Q: The target is a CdiI immunity protein domain-containing protein from Oxalobacteraceae.

Target sequence: MSDIESFQFFVYPAVDEGLALRLLGDLMGVLVESTDLLTERASAFAQVSCYSEGFEQGFLISWRRETAREIVQNEVLGQLSSLLKISALLEPSSESERWWLFNPNGLSEVNVRYLSDGIEVEAIE

Starting nanobody, numbered sequentially: QVQLVESGGGLVQAGGSLRLSCAASGSLTSRNNLGWYRQAPGKQRELVAAIELRLKPKYADSVKGRFTLSRDNAKNTVYLQMNSLKPEDTAVYYCNVTRNLEYWGQGTQVTVSS

Predicted complex (target, then binder):
Amino acid sequence: MSDIESFQFFVYPAVDEGLALRLLGDLMGVLVESTDLLTERASAFAQVSCYSEGFEQGFLISWRRETAREIVQNEVLGQLSSLLKISALLEPSSESERWWLFNPNGLSEVNVRYLSDGIEVEAIE
Amino acid sequence: QVQLVESGGGLVQAGGSLRLSCAASGSLTSRNNLGWYRQAPGKQRELVAAIELRLKPKYADSVKGRFTLSRDNAKNTVYLQMNSLKPEDTAVYYCNVTRNLEYWGQGTQVTVSS
């Protein structure tokens, strides 16, 4: 079993990457750095991708299991959404087809659809 | 558990081509993120190409138009087709797969001679 855990979510609108990673680090209790995965510094690392449609950035965060306390993803994203005034999408680790949408005001379950270059919340109805 | 084995590296002249393969021994799904990274001596590891979930492949600017990431579902294998190779592409290339847990291969050396 891998000793590296990961955490993936998408945000809208795009945010300053440096600010987002510093806030994530504070919320997760570790130092988050862009790129350079698997360094010996016991940090969490982020891959940030940009999309031209729907949710404008994707974040893939990874860390060695022993370097971070238990991460409660819903709490982290709820706080990140509130602090940055953004929406975040999280695919649950289960095989559920519904995703979680975090807004500054709350959490809801949604369907998503894939666009040519991005992901968006599927319209209700 | 997923085990990843890269192959297809080697020595090639500038302007040449190579195809890297990453064979996964565990199950891969469209919910996995797939990536190729490289690390040259004295430099930090950098992303080369990635497929996140079901999204279209993304490429580093330095390789866009020259490299193509693809997948063979029947063989549970991911490929990186590298064309118009340059000496600055010389590096160890690593395959990466993630979903909740992150897995890496051991790497394959690519050397591009001038």
């Amino acid at each position: 079993m891998s000793d590296i855990e990961s955490f993936q979510f998408f945000v809208y609108p795009a945010v300053d990457e440096g600010l987002a990673l510093r806030l994530l680090g504070d919320l997760m209790g570790v130092l988050v750095e862009s790129t350079d995965l698997l360094t010996e510094r016991a940090s969490a690392f982020a891959q940030v991708s940009c999309y031209s449609e729907g949710f404008e950035q994707g974040f893939l965060i990874s860390w060695r299991r022993e370097t971070a306390r238990e991460i409660v993803q819903n709490e982290v994203l709820g706080q990140l959404s509130s602090l940055l005034k953004i929406s975040a999408l999280l695919e649950p680790s289960s095989e559920s087809e519904r995703w979680w949408l975090f807004n500054p005001n709350g959490l809801s379950e949604v369907n998503v659809r894939y666009l040519s270059d991005g992901i968006e919340v599927e319209a209700i109805e | 558990q997923v085990q990843l084995v890269e192959s297809g590296g080697g020595l090639v002249q500038a302007g040449g081509s190579l195809r890297l393969s990453c064979a996964a021994s565990g199950s891969l799904t469209s919910r996995n993120n797939l990536g190729w990274y490289r690390q040259a001596p004295g430099k930090q590891r950098e992303l080369v190409a990635a497929i996140e979930l079901r999204l279209k492949p993304k490429y580093a600017d330095s390789v866009k138009g020259r490299f193509t990431l693809s997948r063979d579902n029947a063989k549970n294998t991911v490929y990186l087709q590298m064309n118009s190779l340059k000496p600055e592409d010389t590096a160890v290339y690593y395959c990466n797969v993630t979903r909740n847990l992150e897995y890496w291969g051991q790497g394959t050396q690519v050397t591009v001679s001038s």

A: All structures and effects on binding here are a model's predictions, presumably reasonable guesses, and none is measured.

Q: What does E52D do, in the binder's CDR2?

A: It is expected to hurt badly. Glu52 hydrogen-bonds to the target's Gln47, Ser49 and Tyr51, while the Asp variant cannot be placed reliably. The shorter side chain may bring its charge into the interface without reaching those partners.

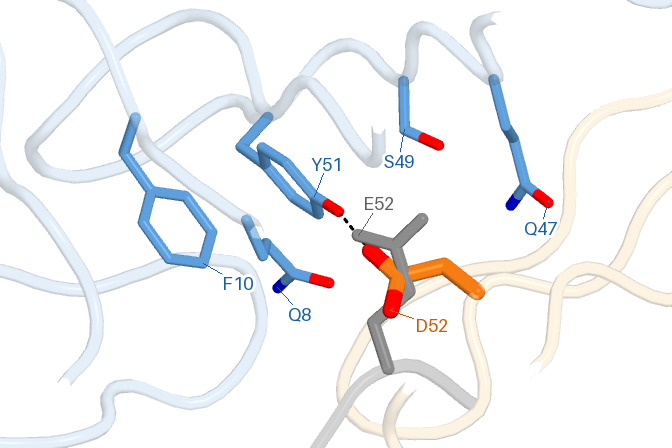
E52D near target Gln47, Ser49 and Tyr51, with the old side chain gray, the new one orange and target residues blue. Throughout, dashed lines are the polar contacts of just the one model drawn; some don't hold up in repeat predictions, and the text doesn't count them.

Q: And R54K, in the same loop?

A: This is expected to help, and it becomes the working design. Arg and Lys both rest against the target's Tyr114 and keep a positive charge, while the binder's Leu55 loses contact with target Ile119. The contacts don't explain the gain.

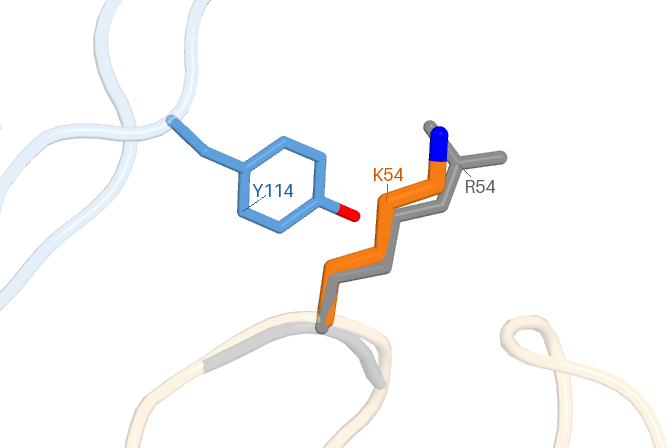
R54K beside target Tyr114.

Q: What about Y103Q, in CDR3?

A: It should hurt considerably. Tyr103 lies against the target's Ser2, whereas Gln finds no lasting partner. The binder's Gln1, Arg31 and Asn33 each lose a contact too, so the ring may help position the wider binding face.

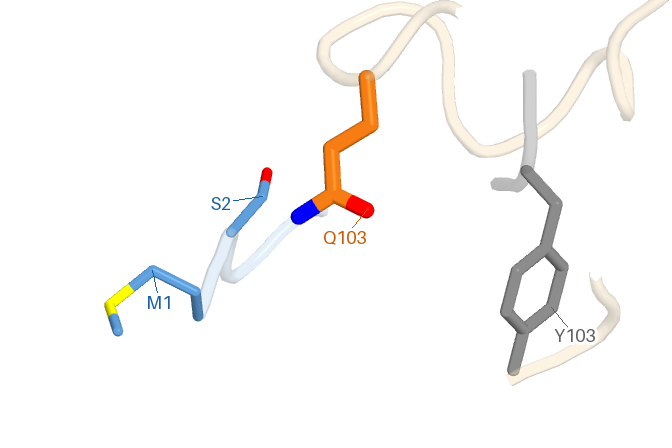
Y103Q near target Met1 and Ser2, with the old binder laid onto the new pose.

Q: How does L55I fare, in CDR2?

A: It is expected to hurt severely. Leu55 nestles among the target's Phe10, Tyr51, Tyr114 and Gly118, but Ile leaves the binding mode uncertain. Ile is similarly hydrophobic but branches closer to the backbone, which suggests that shape matters in this aromatic site.

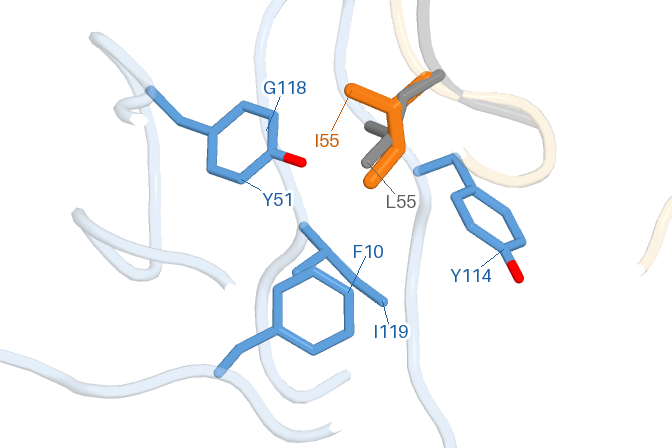
L55I among target Phe10, Tyr51, Tyr114 and Gly118.

Q: What happens with R99P, in CDR3?

A: The prediction is that it hurts greatly. Arg99 forms a salt bridge with the target's Glu91 and hydrogen-bonds to the backbone of Pro92 and Ser93 there. With Pro, no trustworthy complex emerges. Pro cannot make those side-chain bonds and may also distort the loop.

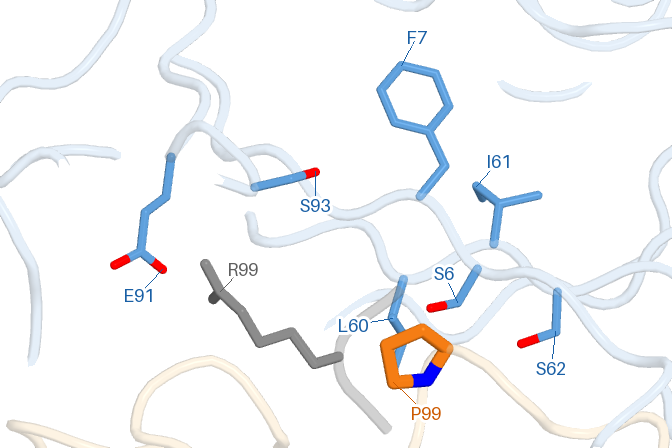
R99P near target Glu91 and Ser93, with the variant laid onto the earlier design's pose.

Q: What does E52L do?

A: It is expected to help, so it joins R54K in the working design. Glu's hydrogen bonds disappear, and Leu only grazes the target's Gln8, Gln47, Ser49, Tyr51 and Leu60. The binder's Leu101 gains contact with target Asp3, while contacts with target Met1 and Ser2 go. Given the Asp result, sheltering a negative charge here may cost more than its hydrogen bonds repay.

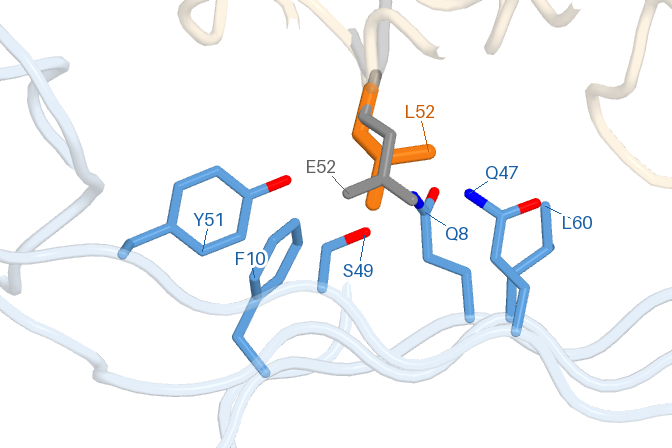
L52, the product of E52L, near target Gln47, Ser49, Tyr51 and Leu60.

Q: And L55Y?

A: Expect it to hurt badly. Leu's fit against the target's Phe10, Tyr51, Tyr114 and Gly118 gives way to an uncertain docking. With both a larger ring and a differently branched isomer faring poorly, the site seems particular about size and shape.

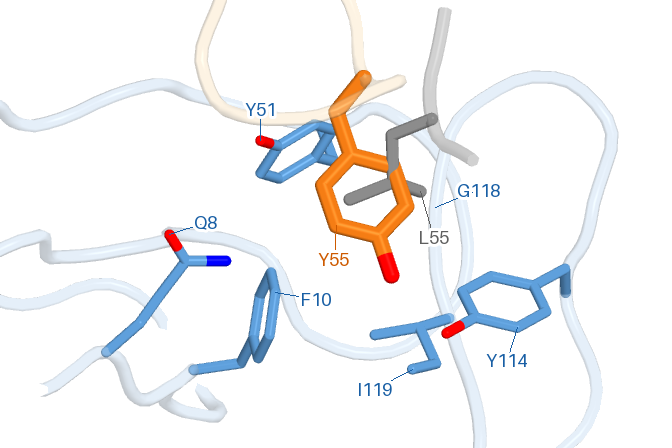
L55Y among target Phe10, Tyr51, Tyr114 and Gly118.

Q: What about N33L, in CDR1?

A: This is expected to hurt a great deal. Asn33 hydrogen-bonds to the target's Gln8 and touches its Leu60, and the Leu variant has no dependable placement. Leu is close in size but lacks the amide, so it probably leaves that glutamine without a partner.

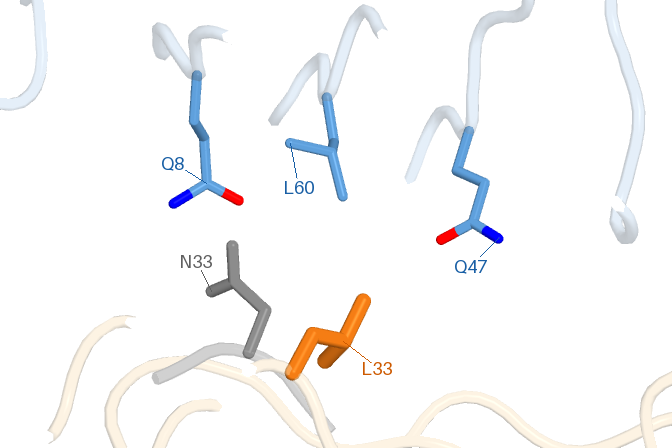
N33L near target Gln8 and Leu60.

Q: How does N100W turn out, in CDR3?

A: It is predicted to hurt. The backbone hydrogen bonds to the target's Ser6 survive, and Trp adds contact with target Pro92 and Ser93. However, the binder's Arg99 loses its bond to the Ser93 backbone, so the indole may crowd that target loop.

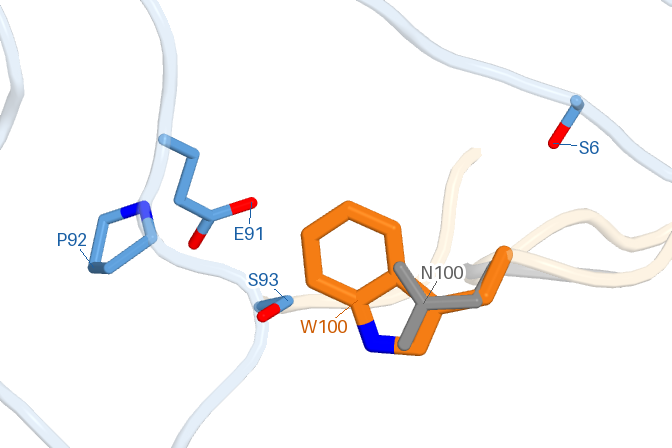
N100W near target Ser6, Pro92 and Ser93.

Q: What does E102Y do, further along CDR3?

A: It is expected to hurt markedly. Glu102 pairs backbone to backbone with the target's Ile4, touches that residue and hydrogen-bonds to target Ser62. Tyr contacts both and reaches target Phe45, but makes neither hydrogen bond. Contacts also shift at the binder's Arg31, Leu47 and Leu53. The ring may push CDR3 away from the target strand.

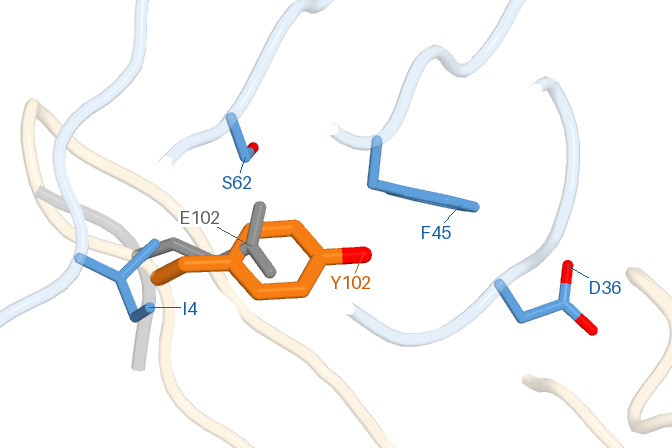
E102Y near target Ile4, Phe45 and Ser62.

Q: And E102I?

A: That should hurt, though less than Tyr. Ile keeps the backbone pairing and contact with the target's Ile4, but touches target Ser62 without hydrogen-bonding to it. Its branch near the backbone may fit awkwardly, although the contacts don't settle the cause.

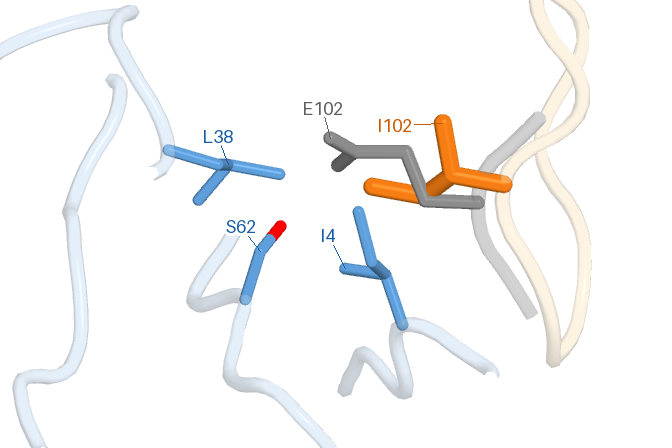
E102I near target Ile4 and Ser62.

Q: What about E102S?

A: It is expected to make little difference, and the working design keeps Glu. Ser preserves the backbone bond and contact with the target's Ile4 while giving up the bond to target Ser62. That bond and the negative charge therefore look dispensable.

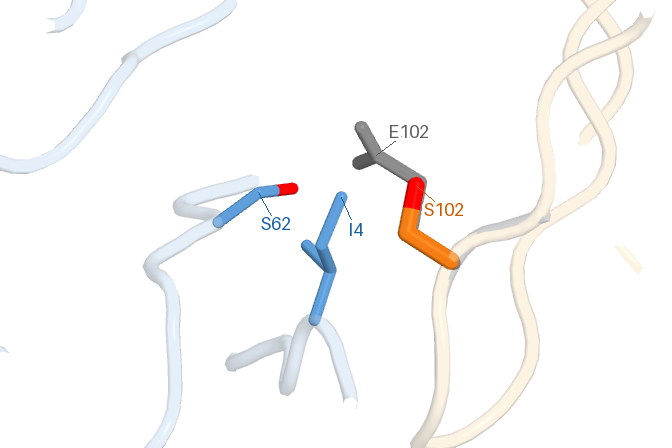
E102S near target Ile4 and Ser62.

Q: How does L52H compare?

A: It should be about neutral, so Leu stays. Where Leu makes only glancing contact, His leans on the target's Gln47 and hydrogen-bonds to it. The binder's Gln1 and Thr29 gain contacts while its Arg31 and Leu101 each lose one. His is usually uncharged, which fits the idea that avoiding an acid matters most here.

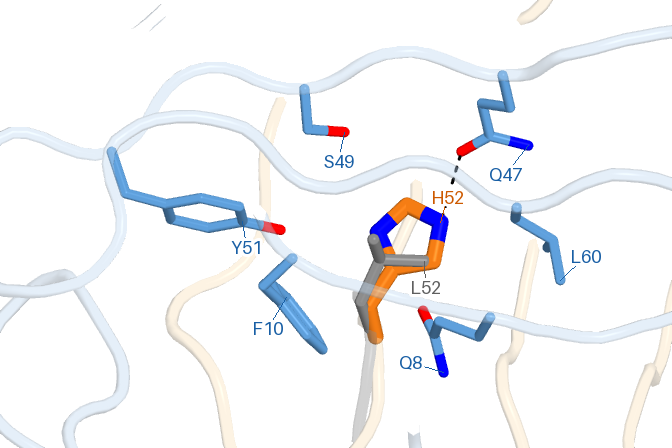
L52H near target Gln47, Ser49 and Tyr51.

Q: What happens with L53F, next door?

A: It is expected to hurt substantially. Phe keeps Leu's contacts with the target's Gln8, Phe10, Trp99 and Tyr114, and adds target Glu91. Yet the binder's Arg31 and Asn100 each lose a hydrogen bond, and its Asn33 leaves target Leu60. The larger ring may wedge the surfaces apart.

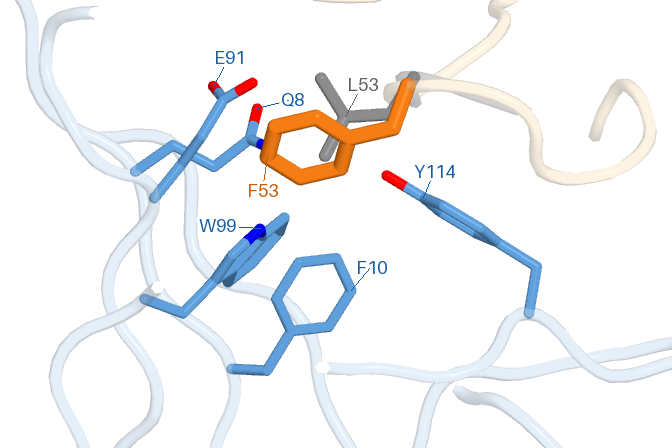
L53F among target Gln8, Phe10, Glu91, Trp99 and Tyr114.

Q: And E102L?

A: This change is expected to help and enters the working design. Leu retains the backbone pairing and contact with the target's Ile4 but drops the bond to target Ser62, while the binder's Asn100 gains a hydrogen bond to the backbone of target Ser93. Since Ser is neutral and Ile and Tyr are predicted to hurt, the gain probably reflects Leu's particular shape more than charge removal or hydrophobicity alone.

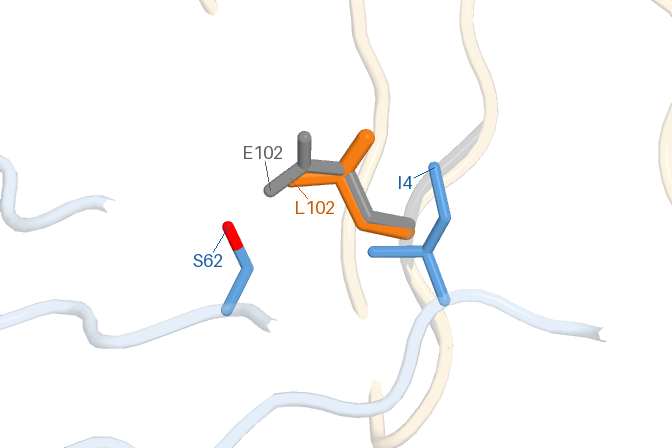
E102L near target Ile4 and Ser62.

Q: What does L101F do, in CDR3?

A: No real change is expected, and Leu remains. Leu101 touches the target's Asp3 and Glu5, while Phe touches only Glu5. This polar patch seems to tolerate a ring without rewarding it.

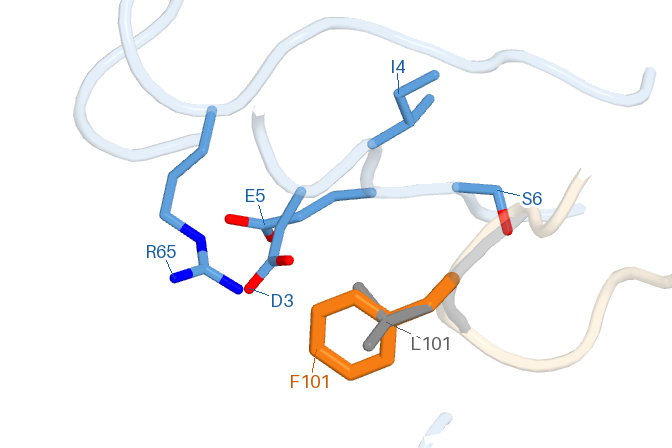
L101F near target Asp3 and Glu5.

Q: Which design comes out best overall?

A: The one carrying E52L+R54K+E102L. It is predicted to bind far better than the starting nanobody, with a confidently modelled interface.

Final sequence: QVQLVESGGGLVQAGGSLRLSCAASGSLTSRNNLGWYRQAPGKQRELVAAILLKLKPKYADSVKGRFTLSRDNAKNTVYLQMNSLKPEDTAVYYCNVTRNLLYWGQGTQVTVSS

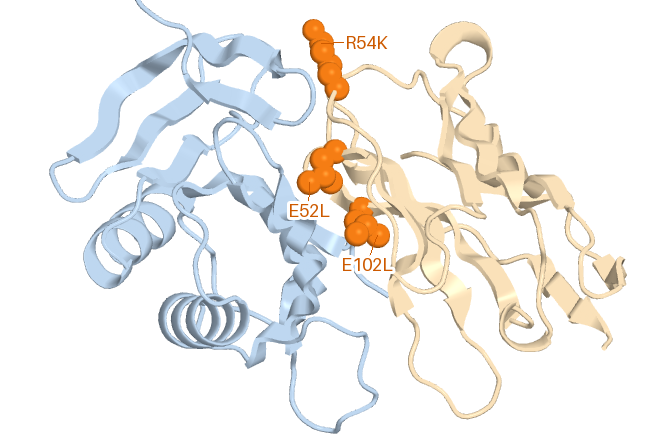
The whole final complex, with the target pale blue, the binder pale orange and the side chains changed from the start as orange spheres.

Q: What does this target want from a binder?

A: In CDR2, the predictions favor leucines at 53 and 55, fitted against the surface around the target's Phe10 and Tyr114. They prefer Lys to Arg at binder position 54, and Leu or His to an acid at 52. The binder's Lys58 forms a salt bridge with target Asp117, though no trial tests it.

In CDR1 and CDR3, they favor keeping the polar contacts: binder Asn33 with target Gln8, and binder Arg99, alongside the untested Arg31, with target Glu91. The backbone at binder positions 100 and 102 pairs with the target's Ser6 and Ile4. Asn is preferred to Trp at 100, Leu does best at 102, and 101 accepts Leu or Phe. Tyr is favored over Gln at 103, even though its own contact fades in later designs.

The predictions argue against large aromatics at binder positions 53, 55, 100 and 102, Ile at 55 or 102, Leu at 33 and Pro at 99. Added contact is not enough when it costs the hydrogen bonds nearby.